Researcher: This site on a bacterial universal stress protein offers a strand edge with backbone groups to satisfy, flanked by greasy side chains and arginines. How does a minibinder cover such mixed chemistry?

Target sequence: MFSSIVVGTDGSQTATEAVRQAVEFARSVGARVEIVSAYEPVSSGRLREEAQQAPEDVQWMVNQREEVDATLAEAAKLAERAGVEYATYARQGDPADAILDVAEEQSVDLVVVGNKGMTGAKRFLLGSVPNKVSHHAPCSVLIIRTT

Starting binder: EEEEEELENFKGIVELDLSKLSKEKKKEIYSLLASAPKNGANIIMYADADNPLSRIEVPVYNDKTEKVVEKIKEIIR

Predicted structure:
């Protein structure tokens, strides 16, 4: 039986739905959920648009980490409401690597990721995060199609 | 190389409908899926958000995945 599940979230509607489904499945089978979100290293393009005459490196990193912390707090509420054991993980770096690292560290037996839904044969096309996770996961992967 | 070999052995996508199964049969299937990686069969599953794990689609890239899917089909029967 599944006992430990990891799910990744960036706060998008697709990822939030994947978290909701991972939590409900965990509840049904008695598993715990590891909830992962990543914040990227400095992005020169985005940093220029958001910077406002502050120490750019420090202010930018604080804002990104605050966004990840808020995303994880919202996901945690879903697990708490369902009565599911959980932990949250904020990681700096590539989102797929963050998911895979937690999957290995916590010895999970299922990885859950969301993918924006498409119709027909395209419904199996994966964005970059689900694609990398599917190729490298140490366990089985559930891809939740949204829309 | 492993990805290239899997593409050459690709056998299609199998649809598995669990929606009408008893809770006992669903738990048996979930146990098979959870244990499959211990035998080298990491299973990729696609599900719609409205019915996750009630109806899943599984790409079959190799014989190990095929064996797991066949066991699931026997339970569904």
């Amino acid at each position: 039986m599944f006992s430990s599940i990891v799910v990744g979230t960036d706060g998008s509607q697709t990822a939030t739905e994947a978290v909701r489904q991972a939590v409900e499945f965990a509840r049904s089978v008695g598993a715990r959920v590891e909830i992962v979100s990543a914040y990227e290293p400095v992005s020169s393009g985005r940093l220029r648009e958001e910077a406002q005459q502050a120490p750019e490196d420090v202010q930018w990193m604080v804002n990104q980490r605050e966004e990840v912390d808020a995303t994880l707090a919202e996901a945690a509420k879903l697990a708490e409401r369902a009565g599911v054991e959980y932990a949250t993980y904020a990681r700096q770096g590539d989102p797929a690597d963050a998911i895979l690292d937690v999957a290995e560290e916590q010895s999970v037996d299922l990885v859950v990721v969301g993918n924006k839904g498409m119709t027909g044969a395209k419904r199996f096309l994966l964005g970059s995060v689900p694609n990398k996770v599917s190729h490298h996961a140490p366990c089985s992967v559930l891809i939740i199609r949204t829309t | 190389e492993e990805e290239e070999e899997e593409l050459e052995n690709f056998k299609g996508i199998v649809e598995l409908d669990l929606s009408k199964l008893s809770k006992e049969k669903k738990k048996e299937i979930y146990s098979l899926l959870a244990s499959a990686p211990k035998n080298g069969a990491n299973i990729i599953m696609y599900a719609d958000a409205d019915n996750p794990l009630s109806r899943i689609e599984v790409p079959v890239y190799n014989d190990k995945t095929e064996k797991v899917v066949e066991k699931i089909k026997e339970i569904i029967r």

Modeller: All structures and outcomes here are computed, not measured. The binder's second strand, I43 to A47, pairs with target V141 to R145. Its first helix covers target M1, F2, F25 and V29, while its D48 and E57 form salt bridges to target arginines. This design is the baseline until something beats it.

Researcher: What does Y30E+L33Q+M45L do?

Modeller: The modelled interface deteriorates severely, leaving no reliable pose. In the binder's helix, Y30 covers target M1, F2, F25 and V29, and L33 rests on target F2, while strand residue M45 meets target L142. Two polar replacements facing a greasy patch may be costly, but this trial cannot separate the swaps.

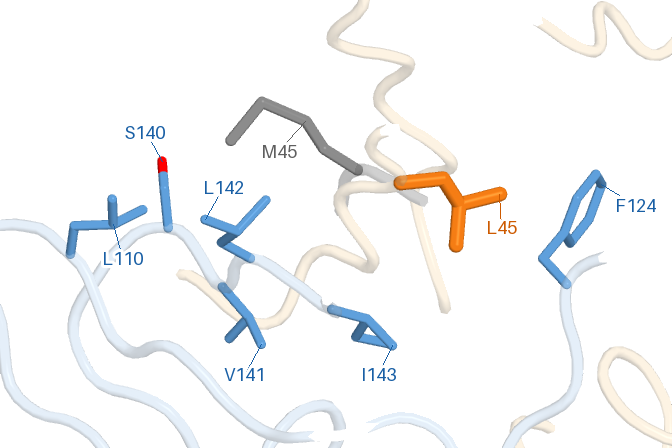
M45L near target V141, L142 and I143, with the old side chain gray, the new one orange and target residues blue. Each close-up shows one of several predicted models, with close polar atoms joined by dashes; only those that persist from model to model count as bonds in the text.

Researcher: And Y30H+I44T+L53I?

Modeller: That variant is predicted to bind more weakly. Histidine only grazes the patch that tyrosine covers. On the binder's strand, threonine trades target S134 and V141 for I143, and in the following loop, isoleucine keeps target F25 but loses L142. Thinner nonpolar coverage probably outweighs the packing gained elsewhere.

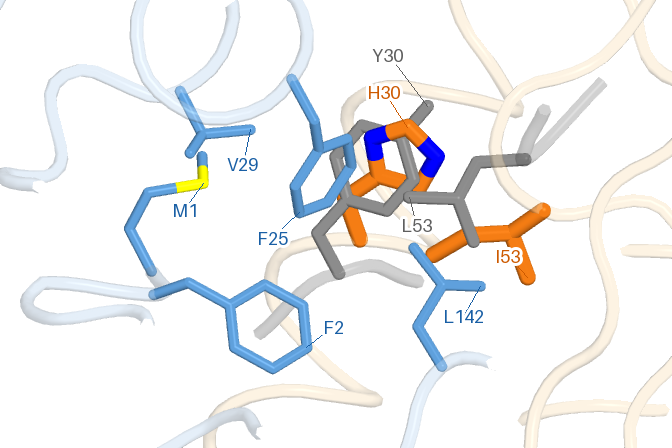
Y30H and L53I with target M1, F2, F25, V29 and L142.

Researcher: How about Y30N+N42M+L53I?

Modeller: The modelled interaction gets much weaker, and the pose shifts. Binder N30 scarcely reaches target F2, and I53 again misses target L142. In the loop before the pairing strand, methionine packs against target L125, V129, P138 and C139, but gives up asparagine's hydrogen bond to the target A137 backbone. The added packing apparently cannot offset the losses.

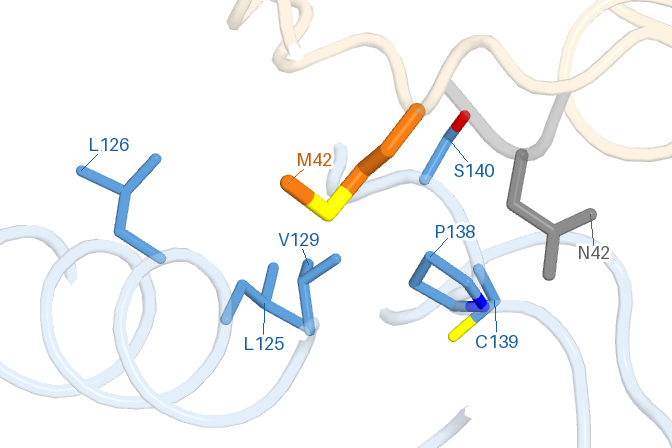
N42M near target L125, V129, P138 and C139, with the old binder laid onto the new pose.

Researcher: What comes of Y30D+N42K+Y46F?

Modeller: The combination is predicted to be harmless, with no clear gain, so the baseline stays. Binder D30 retains only target F2 and F25. Lysine hydrogen-bonds to the backbone of target S134, H135 and A137, where asparagine reaches just A137. On the strand, phenylalanine preserves tyrosine's packing on target F124, L126 and I143 and adds R145. Gains may mask a loss, but position 30 can evidently be polar in this company.

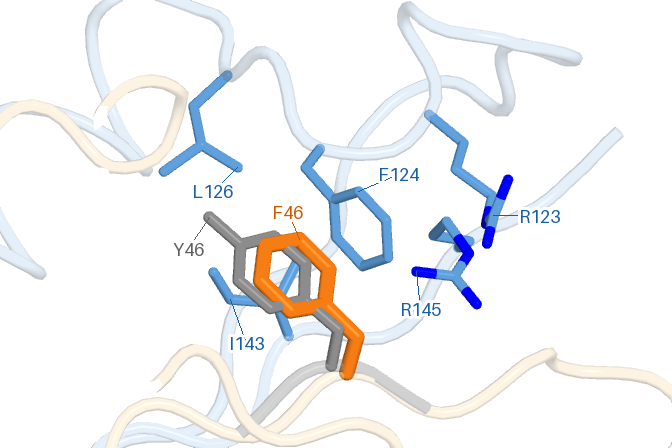
Y46F among target R123, F124, L126, I143 and R145.

Researcher: What about N42F+P52N?

Modeller: The modelled interface deteriorates, and the binder moves. Phenylalanine lies against target P138 and C139, but its ring cannot replace the hydrogen bond to A137. Binder loop residue P52 rests on target Q21, whereas asparagine finds no lasting partner. Either the missing bond or a floppier loop could be responsible.

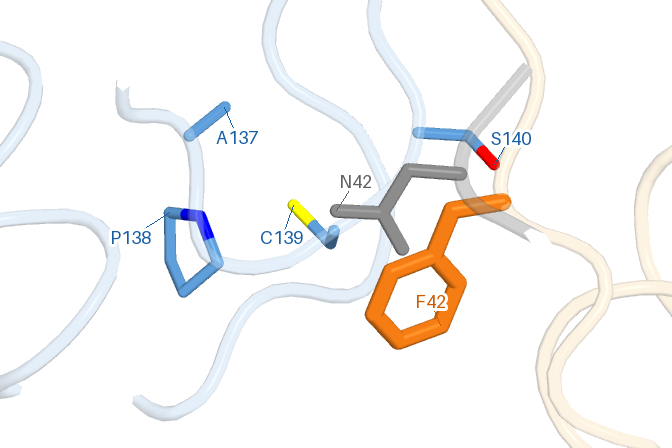
N42F beside target A137, P138, C139 and S140.

Researcher: How does L33V+I44M+L53F fare?

Modeller: The modelled interaction is essentially unchanged, and the swaps are not kept. Valine still meets target F2, phenylalanine still covers target F25 and L142, and methionine keeps target S134 while exchanging V141 for I143. These positions seem to allow some variation in shape among nonpolar side chains.

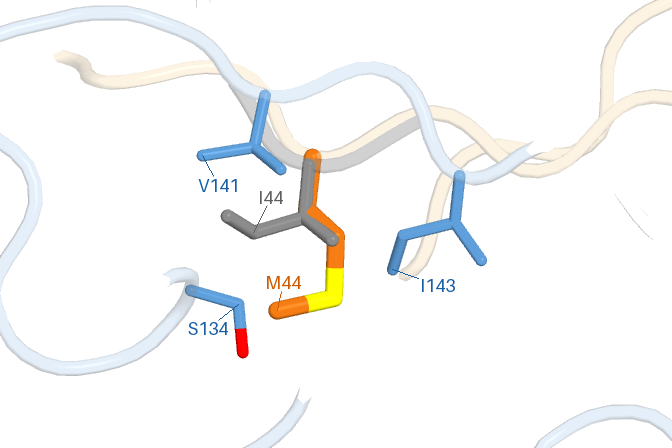
I44M with target S134, V141 and I143.

Researcher: And A34P+Y46D?

Modeller: This pair is predicted to be very harmful, and no dependable pose emerges. Binder A34 nestles against target M1 and F2 from within the helix, where proline would remove a backbone hydrogen-bond donor. Aspartate would put a short, charged group where Y46 meets target F124, L126 and I143. Either could plausibly disrupt the fit.

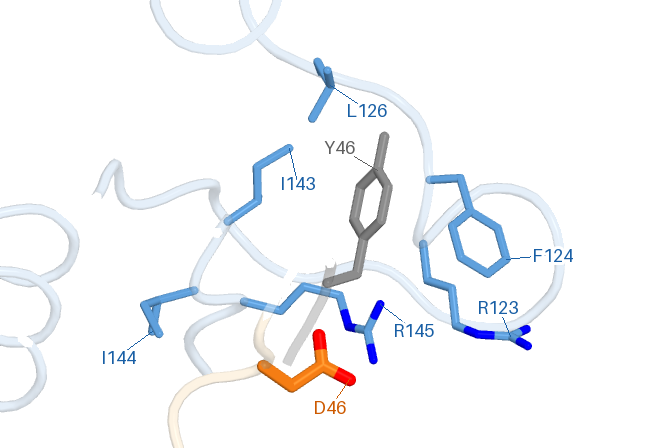
Y46D near target F124, L126 and I143, with the variant laid onto the earlier design's pose.

Researcher: What happens with P37V+A47N?

Modeller: The design is predicted to bind far more weakly, and its placement becomes uncertain. In the baseline, helix residue P37 touches target C139, and A47 pairs through its backbone with target I143 and R145. Asparagine might crowd that pairing, or valine might alter the helix end, but the contacts do not settle it.

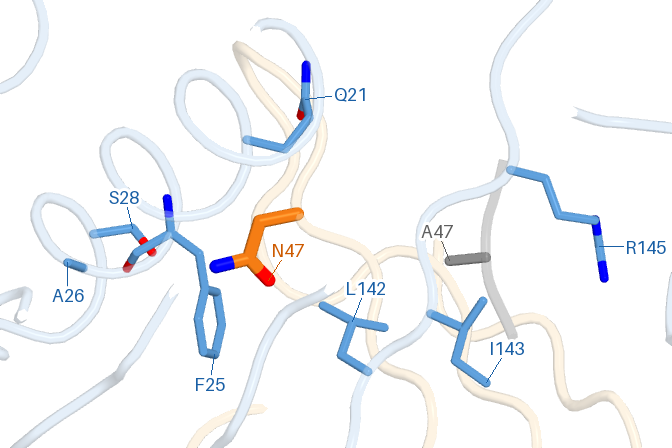
A47N near target Q21, F25, L142, I143 and R145, with the variant laid onto the earlier design's pose.

Researcher: What does I44L+Y46E+A49G give?

Modeller: The modelled interaction gets weaker, despite new contacts. Leucine adds target F124 and I143, and glutamate forms salt bridges with target R123 and R145 while losing L126. Just past the binder's strand, glycine forfeits alanine's packing on target E17 and its backbone bonds to Q21 and R145. The new charge pairs seem unable to repay the lost ring and loop anchoring.

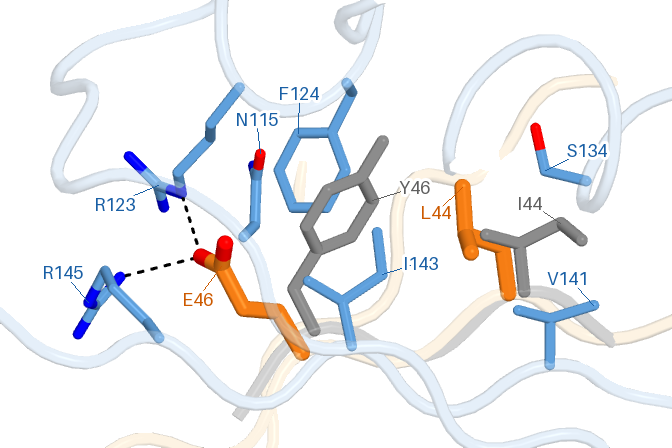
Y46E and I44L with target R123, F124, S134, V141, I143 and R145.

Researcher: And Y46R+A47S?

Modeller: Together they are predicted to be harmful. Serine keeps alanine's strand pairing. Arginine hydrogen-bonds to the backbone of target K116 and R123, but leaves L126 and brings positive charge close to target R145, which loses its salt bridge to binder E57. Repulsion may contribute, though every charged replacement for Y46 accompanies a setback, suggesting that a neutral ring suits it better.

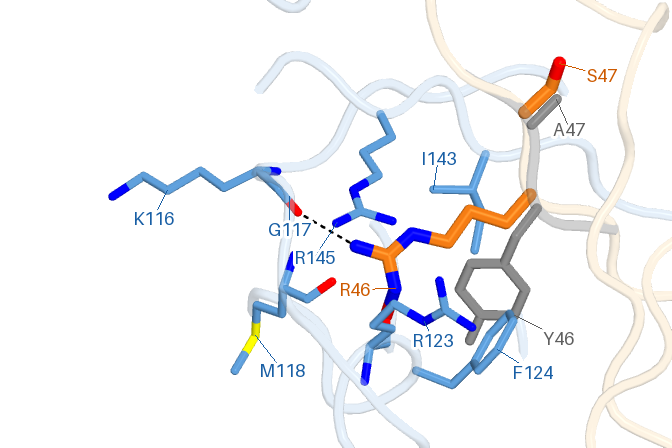
Y46R and A47S near target K116, R123, F124, I143 and R145.

Researcher: What is the result of S31N+I44M+E57V?

Modeller: This version is predicted to bind more weakly. In the helix, asparagine preserves serine's hydrogen bond to the target M1 backbone. Methionine now touches only target I143. On the binder's third strand, valine keeps target F124 but cannot form glutamate's salt bridges with R123 and R145. Since I44M is tolerated in another combination, the lost charge is the likelier cause.

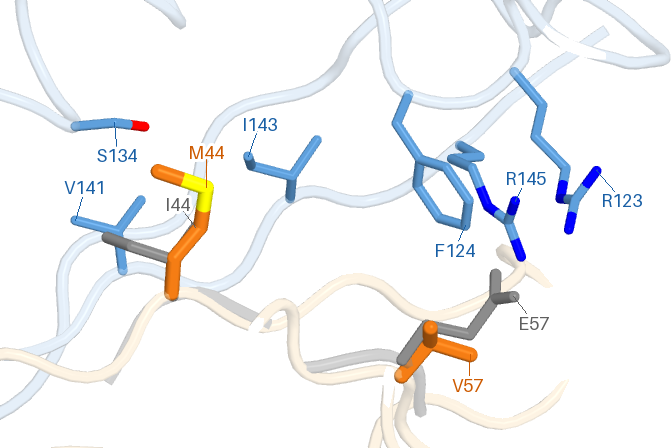
I44M and E57V with target R123, F124, S134, V141, I143 and R145.

Researcher: How about L33Q+L53R?

Modeller: The modelled interface deteriorates sharply, with no credible pose. Both leucines cover greasy surface, L33 on target F2 and L53 on target F25 and L142, where burying an amide or a charge would be expensive. Both trials containing L33Q fail to settle into a pose, although neither isolates it.

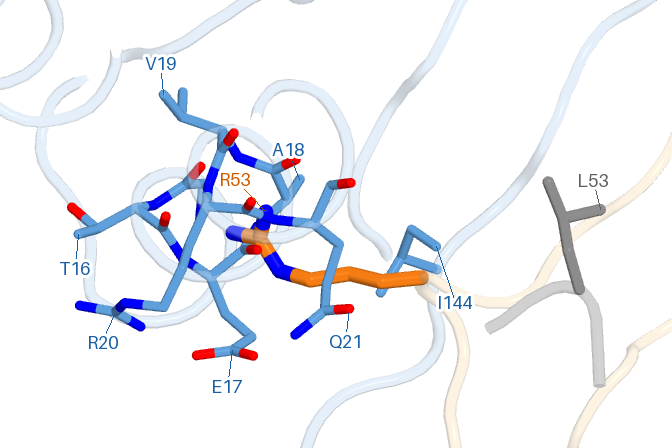
L53R near target E17, R20, Q21 and I144, with the variant laid onto the earlier design's pose.

Researcher: What about S31G+N42S+D48S?

Modeller: The modelled interaction gets weaker. Binder G31 loses the hydrogen bond to target M1, S42 loses the one to target A137, and S48, ending the pairing strand, loses the salt bridge to target R145. These small replacements only brush their former partners, presumably lacking the reach or charge to hold them.

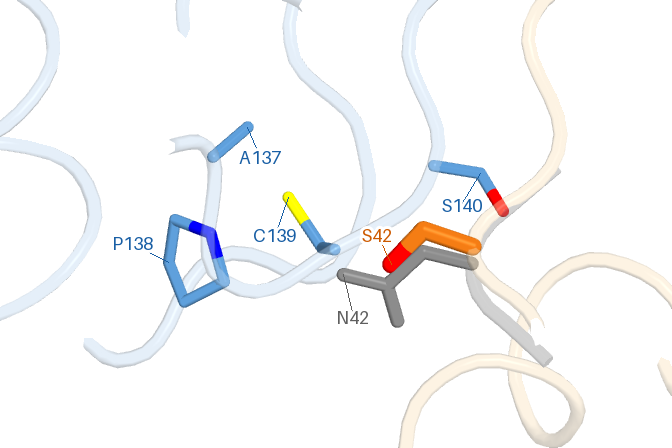
N42S beside target A137, P138, C139 and S140.

Researcher: And I43L+M45L?

Modeller: These swaps are predicted to be harmless, leaving the baseline in place. Both leucines preserve the backbone bonds to target S140, V141 and I143, and L45 packs on target L142 as methionine does. Pairing runs through the main chain, which may explain the tolerance. It also points to the helix swaps as the trouble in the first trial.

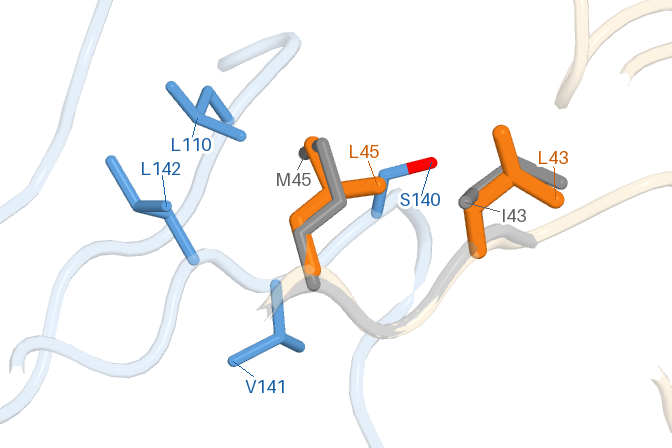
M45L and I43L with target L110, S140, V141 and L142.

Researcher: What does E5F+L7F+N42K do?

Modeller: The modelled interface improves, and this becomes the baseline. Positions 5 and 7, in the binder's N-terminal tail, previously have no stable contact. Now F7 packs on target H135, and F5 skims target F124 and L126. K42 again bonds to the backbone of target S134, H135 and A137, its long amine-tipped chain well suited to carbonyls at a helix end. The rings may help settle the tail, but no swap earns the credit alone.

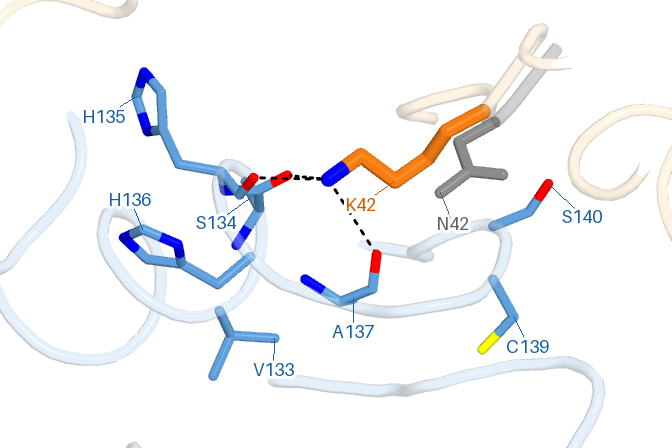
N42K beside target S134, H135, A137 and C139.

Researcher: And E1S+E2N on that baseline?

Modeller: The variant is predicted to bind more tightly, and both swaps are kept. At the tip of the binder's tail, the glutamates only graze target L125, L126 and S128. Binder S1 and N2 likewise just brush target S128 and L126, so their contacts do not explain the gain. Shedding negative charge beside nonpolar surface might help.

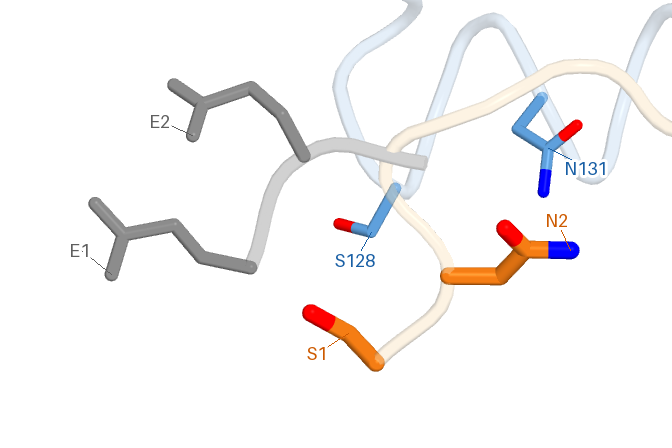
E2N and E1S near target S128 and N131, with the old binder laid onto the new pose.

Researcher: Which design comes out best overall?

Modeller: The one carrying E1S+E2N+E5F+L7F+N42K is predicted to bind far more tightly than the start, with a confidently modelled interface. Its tail is rearranged: binder E3 pairs with the target L126 backbone, and binder F5 packs on target L126, S134 and H135, while F7 no longer has a steady contact.

Final binder: SNEEFEFENFKGIVELDLSKLSKEKKKEIYSLLASAPKNGAKIIMYADADNPLSRIEVPVYNDKTEKVVEKIKEIIR

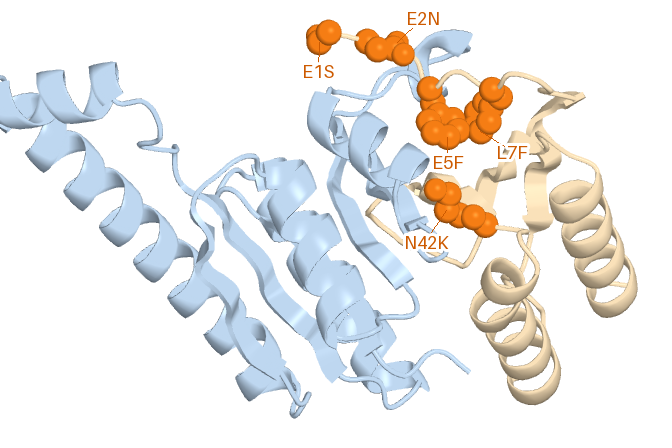
The whole final complex, with the target pale blue, the binder pale orange and side chains that differ from the start as orange spheres.

Researcher: So what does this target want from a binder?

Modeller: The predictions, all from combined swaps, favor an intact pairing strand at binder positions 43 to 47, with nonpolar side chains at 43 to 45, a neutral aromatic at 46 and alanine at 47 and 49. They favor nonpolar residues at 33 and 53 against target F2, F25 and L142. Tyrosine at 30 covers its patch most fully, though aspartate passes in one combination.

Around that core, they favor lysine at 42 for the target's exposed backbone, acids at 48 and 57 for its arginines, and a less acidic tail with an aromatic near target L126 and H135. They argue against charge at 46 or 53, glutamine at 33, proline within the helix, and trimming side chains that supply hydrogen bonds or salt bridges.